Q: The target is a DUF3343 domain-containing protein from a Planctomycetota bacterium, possibly just one domain of it: MVRGVVLFHTIHDLFRLEAELKRLGIATKAIPTPRELSSDCGSALAFDPAHLNAVRKAVEALKLETEGIAQIDH

The starting binder is a nanobody: QVQLQESGGGLVQPGGSLRLSCAASGDIFSRLDVGWYRQAPGHQRELVAVKFVNGNTLYTESVKGRFTISRDNARKMVYLQMNSLKPEDTAVYYCNAFISPADRRPGEEYDYWGQGTQVTVSS

In silico complex, binder last:
């Protein structure tokens, strides 16, 4: 199954985004950063690609500087 | 600001192919994530594909392996190659561009949308 992942510089930013998306009713899952990817914090936030626009807007609303978004396939 | 204009839609048989194009205006194209969304009647607009500034791509599950997004920065073009088309791909396809907060300058919007181009897959 195709999933989007947000990559972070810090775990603190992951928790902030996770909380905001939960408030908006958007399911996410914190996972270890997949080994084919790299991030400073070692964890990533997985989401259904259907929510990409909402995820991007939440990142902006929180003024987060993420390491970007990537795809994983389970 | 950025203006986006789609083309290349049309009627095609199941199993056929189409290539959608999106022409972008403005001098910030190289800082934009670019993508395609689609909307069928009675449905919400859904992601099809995005190509991020860093070169990563993201496809929705239903099109992965069949559709390919690409970009040409010199020509300010975004493309969607659609192969093995199915009736469920019938929708209006919208070109989208998004500038991340890290790359956004004062006065720029976060996202931009085209007017859409119809794709109809029918026998």
């Amino acid at each position: 199954m195709v999933r989007g992942v947000v990559l972070f510089h810090t775990i603190h930013d992951l928790f902030r985004l996770e909380a905001e998306l939960k408030r908006l009713g958007i399911a996410t899952k914190a996972i270890p950063t997949p080994r084919e990817l790299s991030s400073d914090c070692g964890s990533a936030l997985a989401f259904d690609p259907a929510h990409l626009n909402a995820v991007r807007k939440a990142v902006e609303a929180l003024k987060l500087e993420t390491e970007g978004i990537a795809q994983i396939d389970h | 600001q950025v203006q986006l204009q789609e083309s290349g839609g049309g009627l095609v048989q199941p199993g056929g192919s189409l290539r959608l194009s999106c022409a972008a205006s403005g001098d910030i194209f190289s800082r934009l994530d670019v993508g395609w969304y689609r909307q069928a009647p009675g449905h919400q607009r859904e992601l099809v594909a995005v190509k991020f500034v860093n070169g990563n791509t993201l496809y929705t599950e239903s099109v992965k392996g069949r559709f390919t997004i690409s970009r040409d920065n010199a020509r300010k073009m975004v493309y969607l190659q659609m192969n093995s088309l199915k009736p469920e791909d019938t929708a209006v396809y919208y070109c989208n561009a998004f500038i991340s907060p890290a790359d956004r300058r004062p006065g720029e919007e976060y996202d931009y949308w085209g007017q859409g181009t119809q794709v109809t897959v029918s026998s």

How does it sit?

A: All structures and binding effects here are computed, and none has been measured. Numbering runs sequentially along each chain, with no antibody scheme.

The binder's L47, V50, F52 and L58 cover a largely nonpolar patch formed by the target's P49, L52, I69 and Q71. Binder N56 hydrogen-bonds to the backbone of target I69, and the backbone of binder Y59 to target Q71. Framework residues E61 and K64 reach the target's M1, V2 and D73. Along a target helix, R56 meets the binder's D33 and F98, while E60 meets its P101, R104 and Y110.

Q: What does the first step, F52Y in the binder's CDR2, do?

A: It is predicted to weaken binding greatly. F52 rests against target I69, whereas the tyrosine variant has no reliable placement. The added hydroxyl may be hard to accommodate beside a nonpolar side chain.

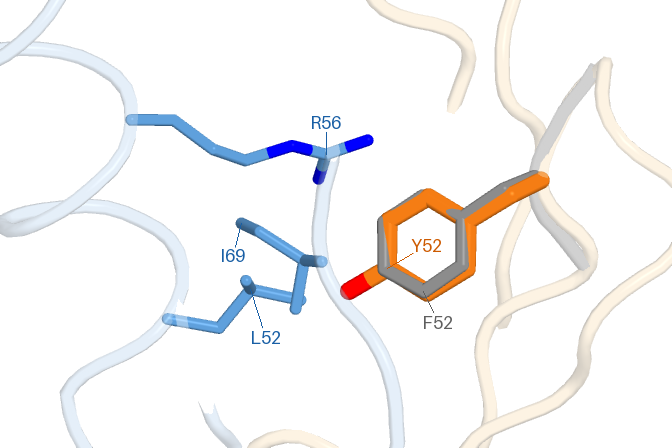
F52Y laid onto the earlier pose near target L52, R56 and I69, with the old side chain gray, the new one orange and target residues blue. In every panel, a dashed line is a polar contact in that particular model; the discussion ignores those that don't recur across predictions.

Q: And L58Q, also in CDR2?

A: Predicted affinity is far lower. Leucine lies against the target's P49, L52 and Q71, and with glutamine no dependable pose emerges. A polar amide probably suits this greasy patch poorly.

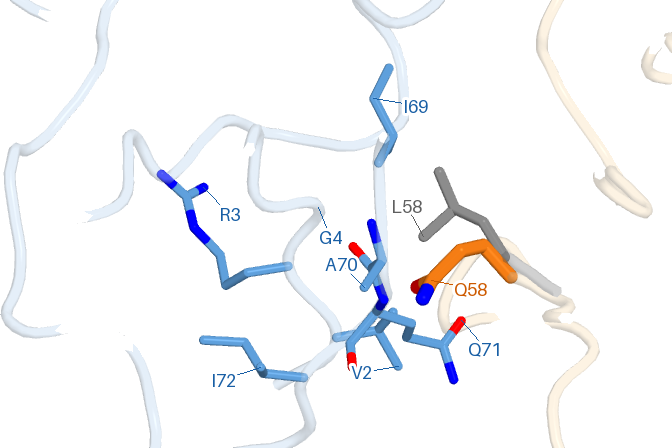
L58Q laid onto the earlier pose, near target I69, A70 and Q71.

Q: What about F52G?

A: This too is predicted to weaken binding sharply. Glycine leaves no side chain to cover target I69 and may loosen the loop, though the pose is too uncertain to tell.

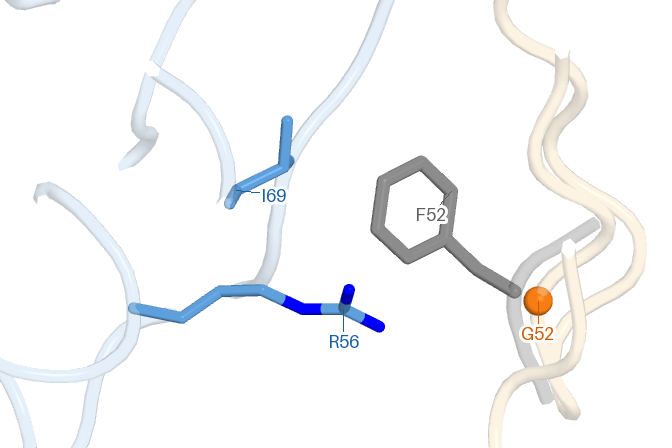
F52G laid onto the earlier pose, near target R56 and I69.

Q: How does Y110S, in CDR3, fare?

A: It is predicted to strengthen binding and becomes the best design so far. Tyrosine touches and hydrogen-bonds to target E60, while serine makes no lasting target contact. That loss doesn't explain the gain, but it suggests the tyrosine is dispensable.

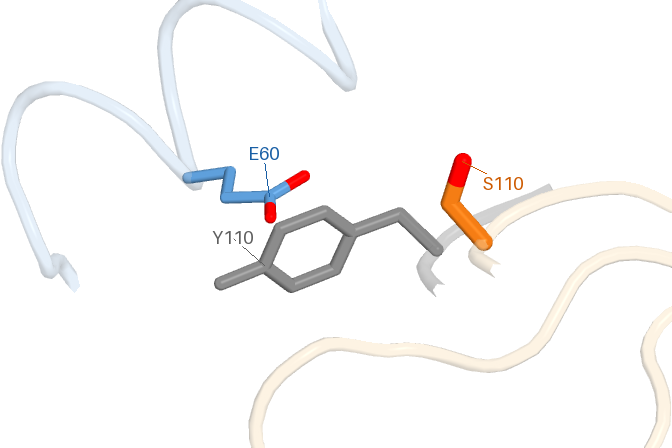
Y110S, with target E60.

Q: With S110 in place, what does L58M do?

A: Predicted affinity drops steeply. Methionine meets the target's P49, L52 and Q71 as leucine does, and binder F52 gains contact with target L52. However, hydrogen bonds from binder Y37 to target N53 and from binder N56 to the target's I69 backbone disappear. The longer, unbranched chain may seat the surrounding surface differently.

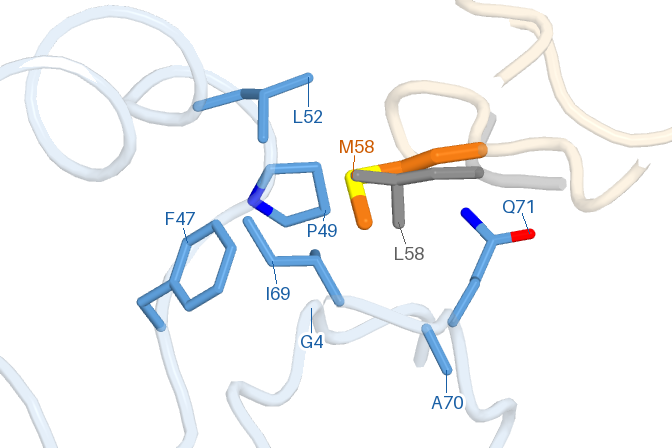
L58M, with target P49, L52 and Q71 among its neighbors.

Q: And S100E, in CDR3?

A: The mutation is predicted to strengthen binding, so it joins S110 in the best design so far. Neither serine nor glutamate holds a steady contact with the target. An effect on loop shape or overall charge is possible, but the contacts offer no explanation.

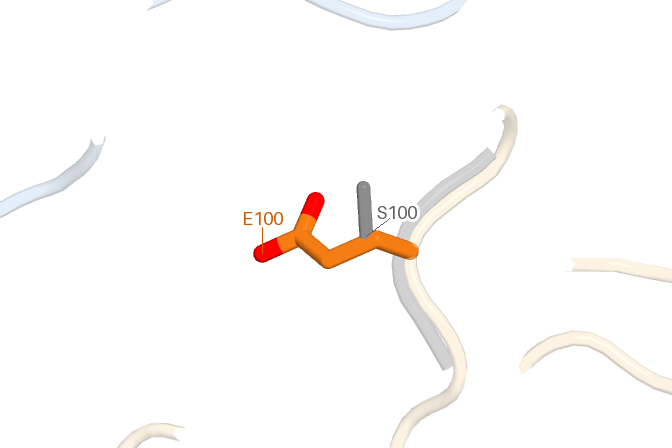
S100E, with no target residue close enough to draw.

Q: What happens with F52I?

A: Predicted affinity is much lower. The ring's contact with target I69 gives way to an uncertain pose. Isoleucine is nonpolar too, so greasiness alone seems insufficient, and the flat ring's shape may matter.

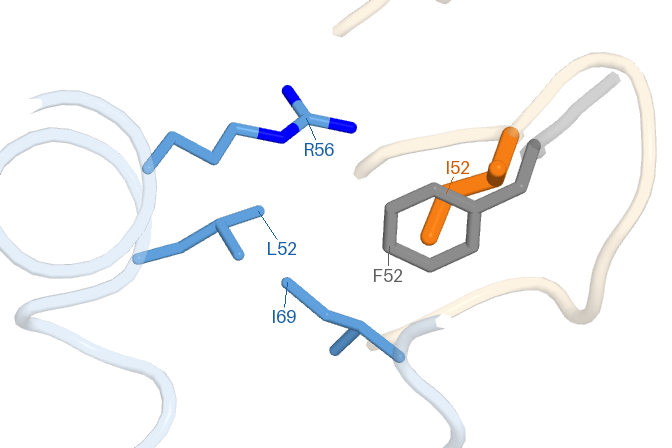
F52I, with target L52, R56 and I69.

Q: And F52D?

A: Binding is predicted to weaken greatly, with no settled arrangement of the complex. Aspartate puts a short, charged group where phenylalanine meets target I69, and burying that charge would probably be costly.

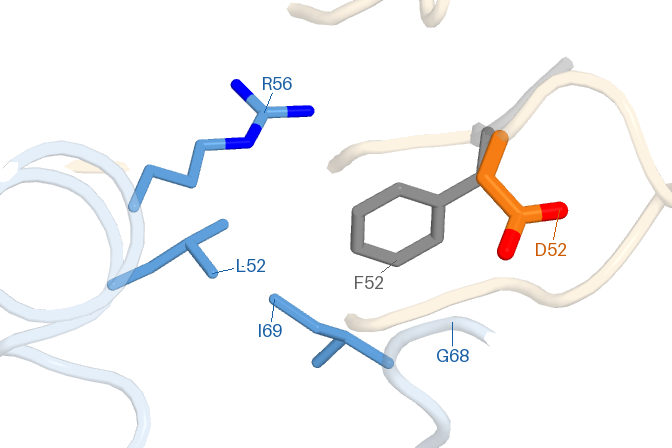
F52D, with target L52, R56, G68 and I69.

Q: What does L58S do?

A: It lowers predicted affinity by a wide margin, and the binder cannot be placed reliably. Small, polar serine presumably cannot replace leucine's coverage of the target's P49, L52 and Q71.

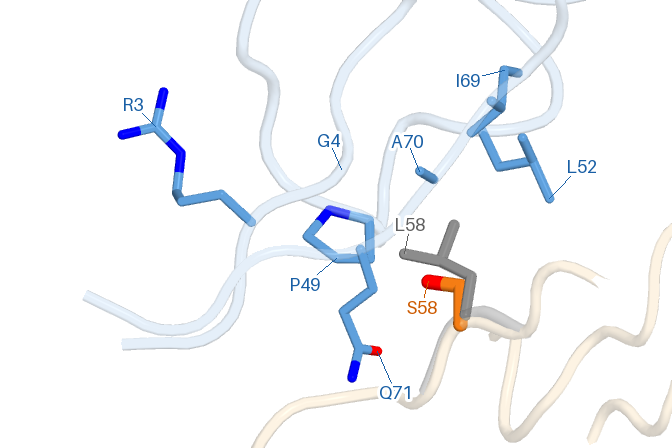
L58S laid onto the earlier pose, near target P49, L52 and Q71.

Q: How about Y59Q, next door?

A: Predicted affinity is higher, and the best design so far now carries Q59, E100 and S110. The hydrogen bond to target Q71 survives, since it uses the binder's backbone. Binder L58 additionally reaches target F47, while binder E61 comes near the like-charged target D73. The extra nonpolar contact may outweigh that repulsion.

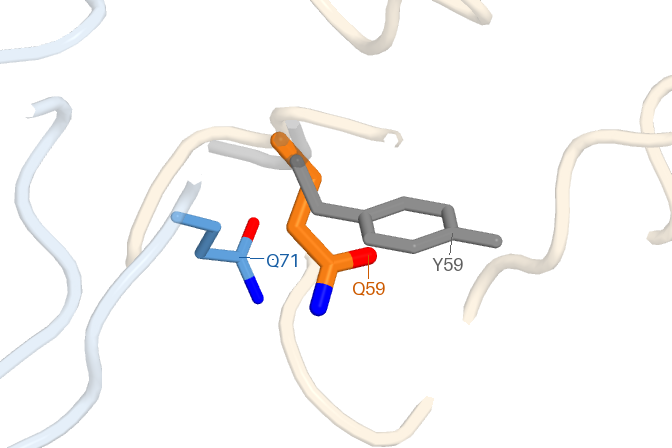
Y59Q, with target Q71.

Q: What does F52R do on that background?

A: It is predicted to weaken binding severely, leaving no trustworthy pose. Arginine is long, flexible and charged, so it is probably a poor substitute for a ring lying against target I69.

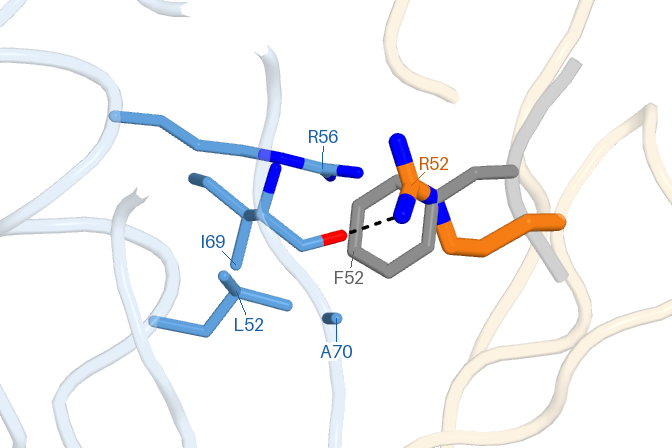
F52R, with target L52, R56, I69 and A70.

Q: And R104L, in CDR3?

A: Predicted affinity falls. Arginine forms a salt bridge with target E60, which leucine only grazes. Binder S110 gains a hydrogen bond to that glutamate and binder T60 touches target P49, but the binder's Y37 and N56 lose their hydrogen bonds. The new contacts apparently cannot make up for these losses.

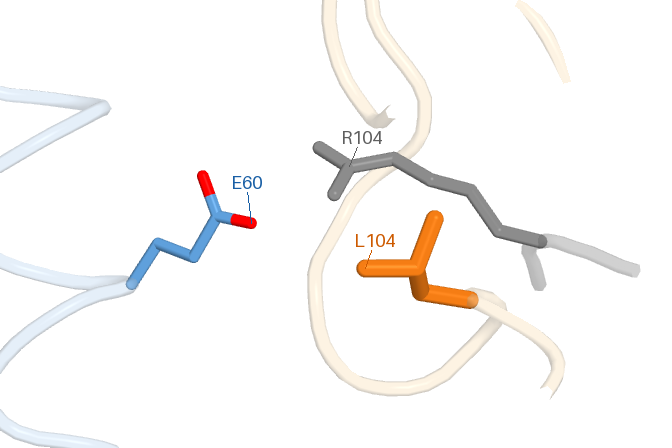
R104L, with target E60.

Q: What about L58F?

A: Binding is predicted to be far weaker. Phenylalanine keeps leucine's contacts with the target's F47, P49, L52 and Q71, and adds G4, I69 and A70. The binder's L47, T60 and E61 gain contacts too. Yet binder F52 leaves target I69, and the hydrogen bonds from binder Y37 and N56 go. The bulkier ring seems to gain its contacts at its neighbors' expense.

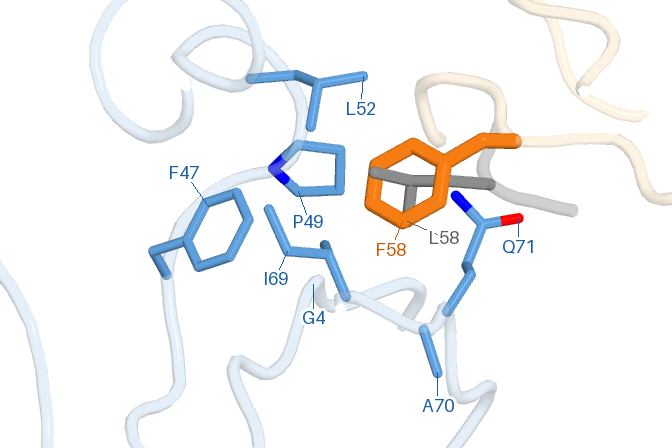
L58F, with target F47, P49, L52, I69 and Q71 among its neighbors.

Q: How does F98E, in CDR3, turn out?

A: Predicted affinity is much lower. Phenylalanine lies against target R56, while glutamate forms salt bridges with the target's R56 and K57, in a different binding pose. The charges match, but the ring may be needed to hold the original arrangement.

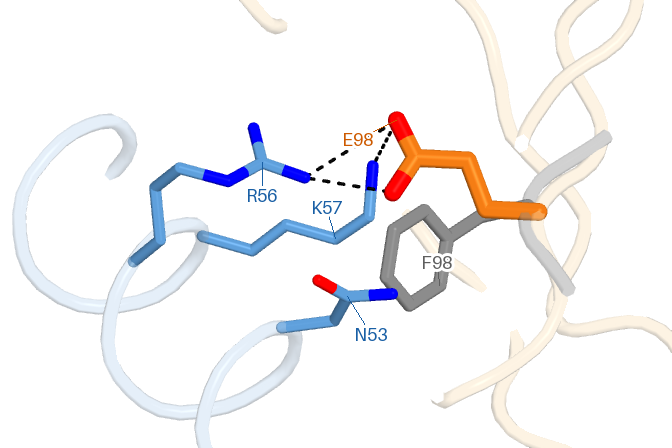
F98E with the old binder laid onto the new pose, near target N53, R56 and K57.

Q: And L58M, now that Q59 and E100 are present?

A: It is again predicted to weaken binding, though by less than before. Compared with leucine, methionine gives up target F47 and reaches G4 and A70, while the binder's E46 and L47 meet target A50. As with L58F, binder F52 loses target I69, and binder Y37 and N56 lose their hydrogen bonds. This suggests that leucine's shape keeps those neighbors in place.

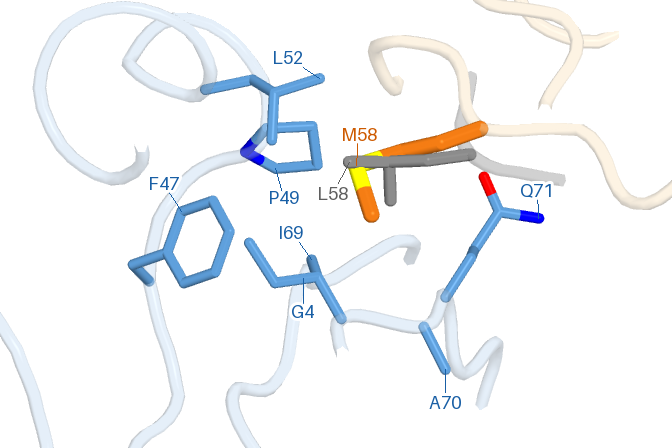
L58M, with target G4, F47, P49, L52, A70 and Q71.

Q: What does R104N do?

A: It lowers predicted affinity. The salt bridge to target E60 vanishes, and asparagine finds no lasting partner. The binder's F52, N96 and D111 gain contacts with the target's L52, R56 and K57 respectively, but binder Y37 loses target N53. Together with R104L, this suggests the position benefits from a long, positive side chain.

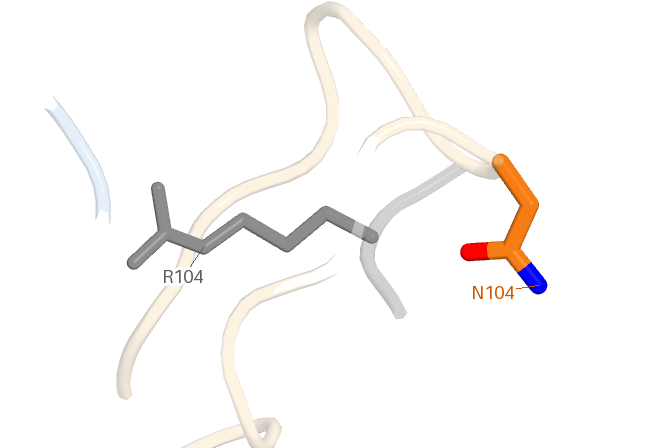
R104N with the old binder laid onto the new pose and no target residue close enough to draw.

Q: And D33Y, in CDR1?

A: Binding is predicted to weaken greatly. Aspartate forms a salt bridge with target R56, and the tyrosine variant has no convincing pose. Lost charge, added bulk or both could be responsible.

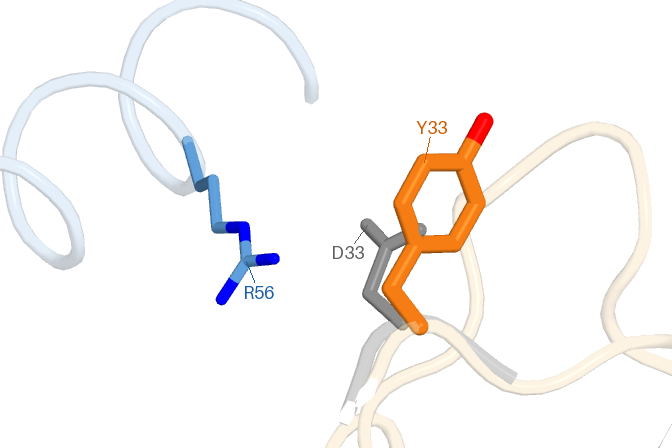
D33Y laid onto the earlier pose, near target R56.

Q: Which design is best overall?

A: The one carrying Y59Q, S100E and Y110S. Its predicted affinity is far higher than the starting design's, and its interface is modelled with confidence.

Its sequence is: QVQLQESGGGLVQPGGSLRLSCAASGDIFSRLDVGWYRQAPGHQRELVAVKFVNGNTLQTESVKGRFTISRDNARKMVYLQMNSLKPEDTAVYYCNAFIEPADRRPGEESDYWGQGTQVTVSS

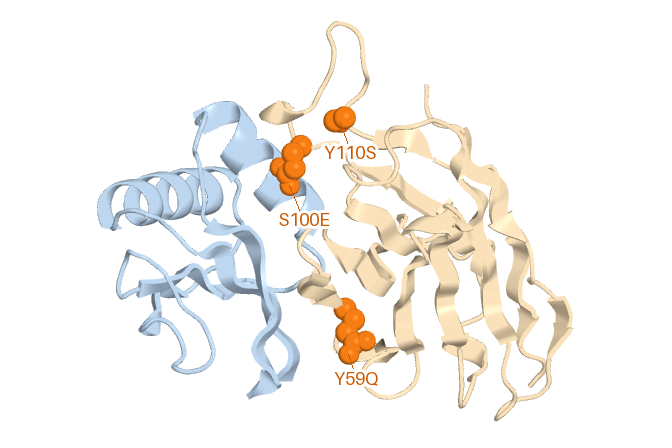
The final complex, with the target pale blue, the binder pale orange and the side chains that differ from the start as orange spheres.

Q: What does this target want from a binder?

A: The predictions favor closely fitted nonpolar side chains in CDR2: phenylalanine at binder position 52 against target I69, and leucine at 58 against the target's F47, P49, L52 and Q71. Every replacement tried at either position lowers predicted affinity, even the nonpolar ones. Hydrogen bonds from binder Y37 to target N53 and from binder N56 to the target's I69 backbone look worth preserving, although neither residue is mutated directly.

Along the target helix, the predictions favor acidic D33 and aromatic F98 on the binder facing target R56, and basic R104 facing target E60. They also favor glutamine at binder position 59, which bonds through its backbone, and glutamate at 100 and serine at 110, neither of which steadily touches the target.

They argue against resizing or adding polarity at binder positions 52 and 58, removing the charge at 33 or 104, and gaining new contacts at the cost of the existing fit.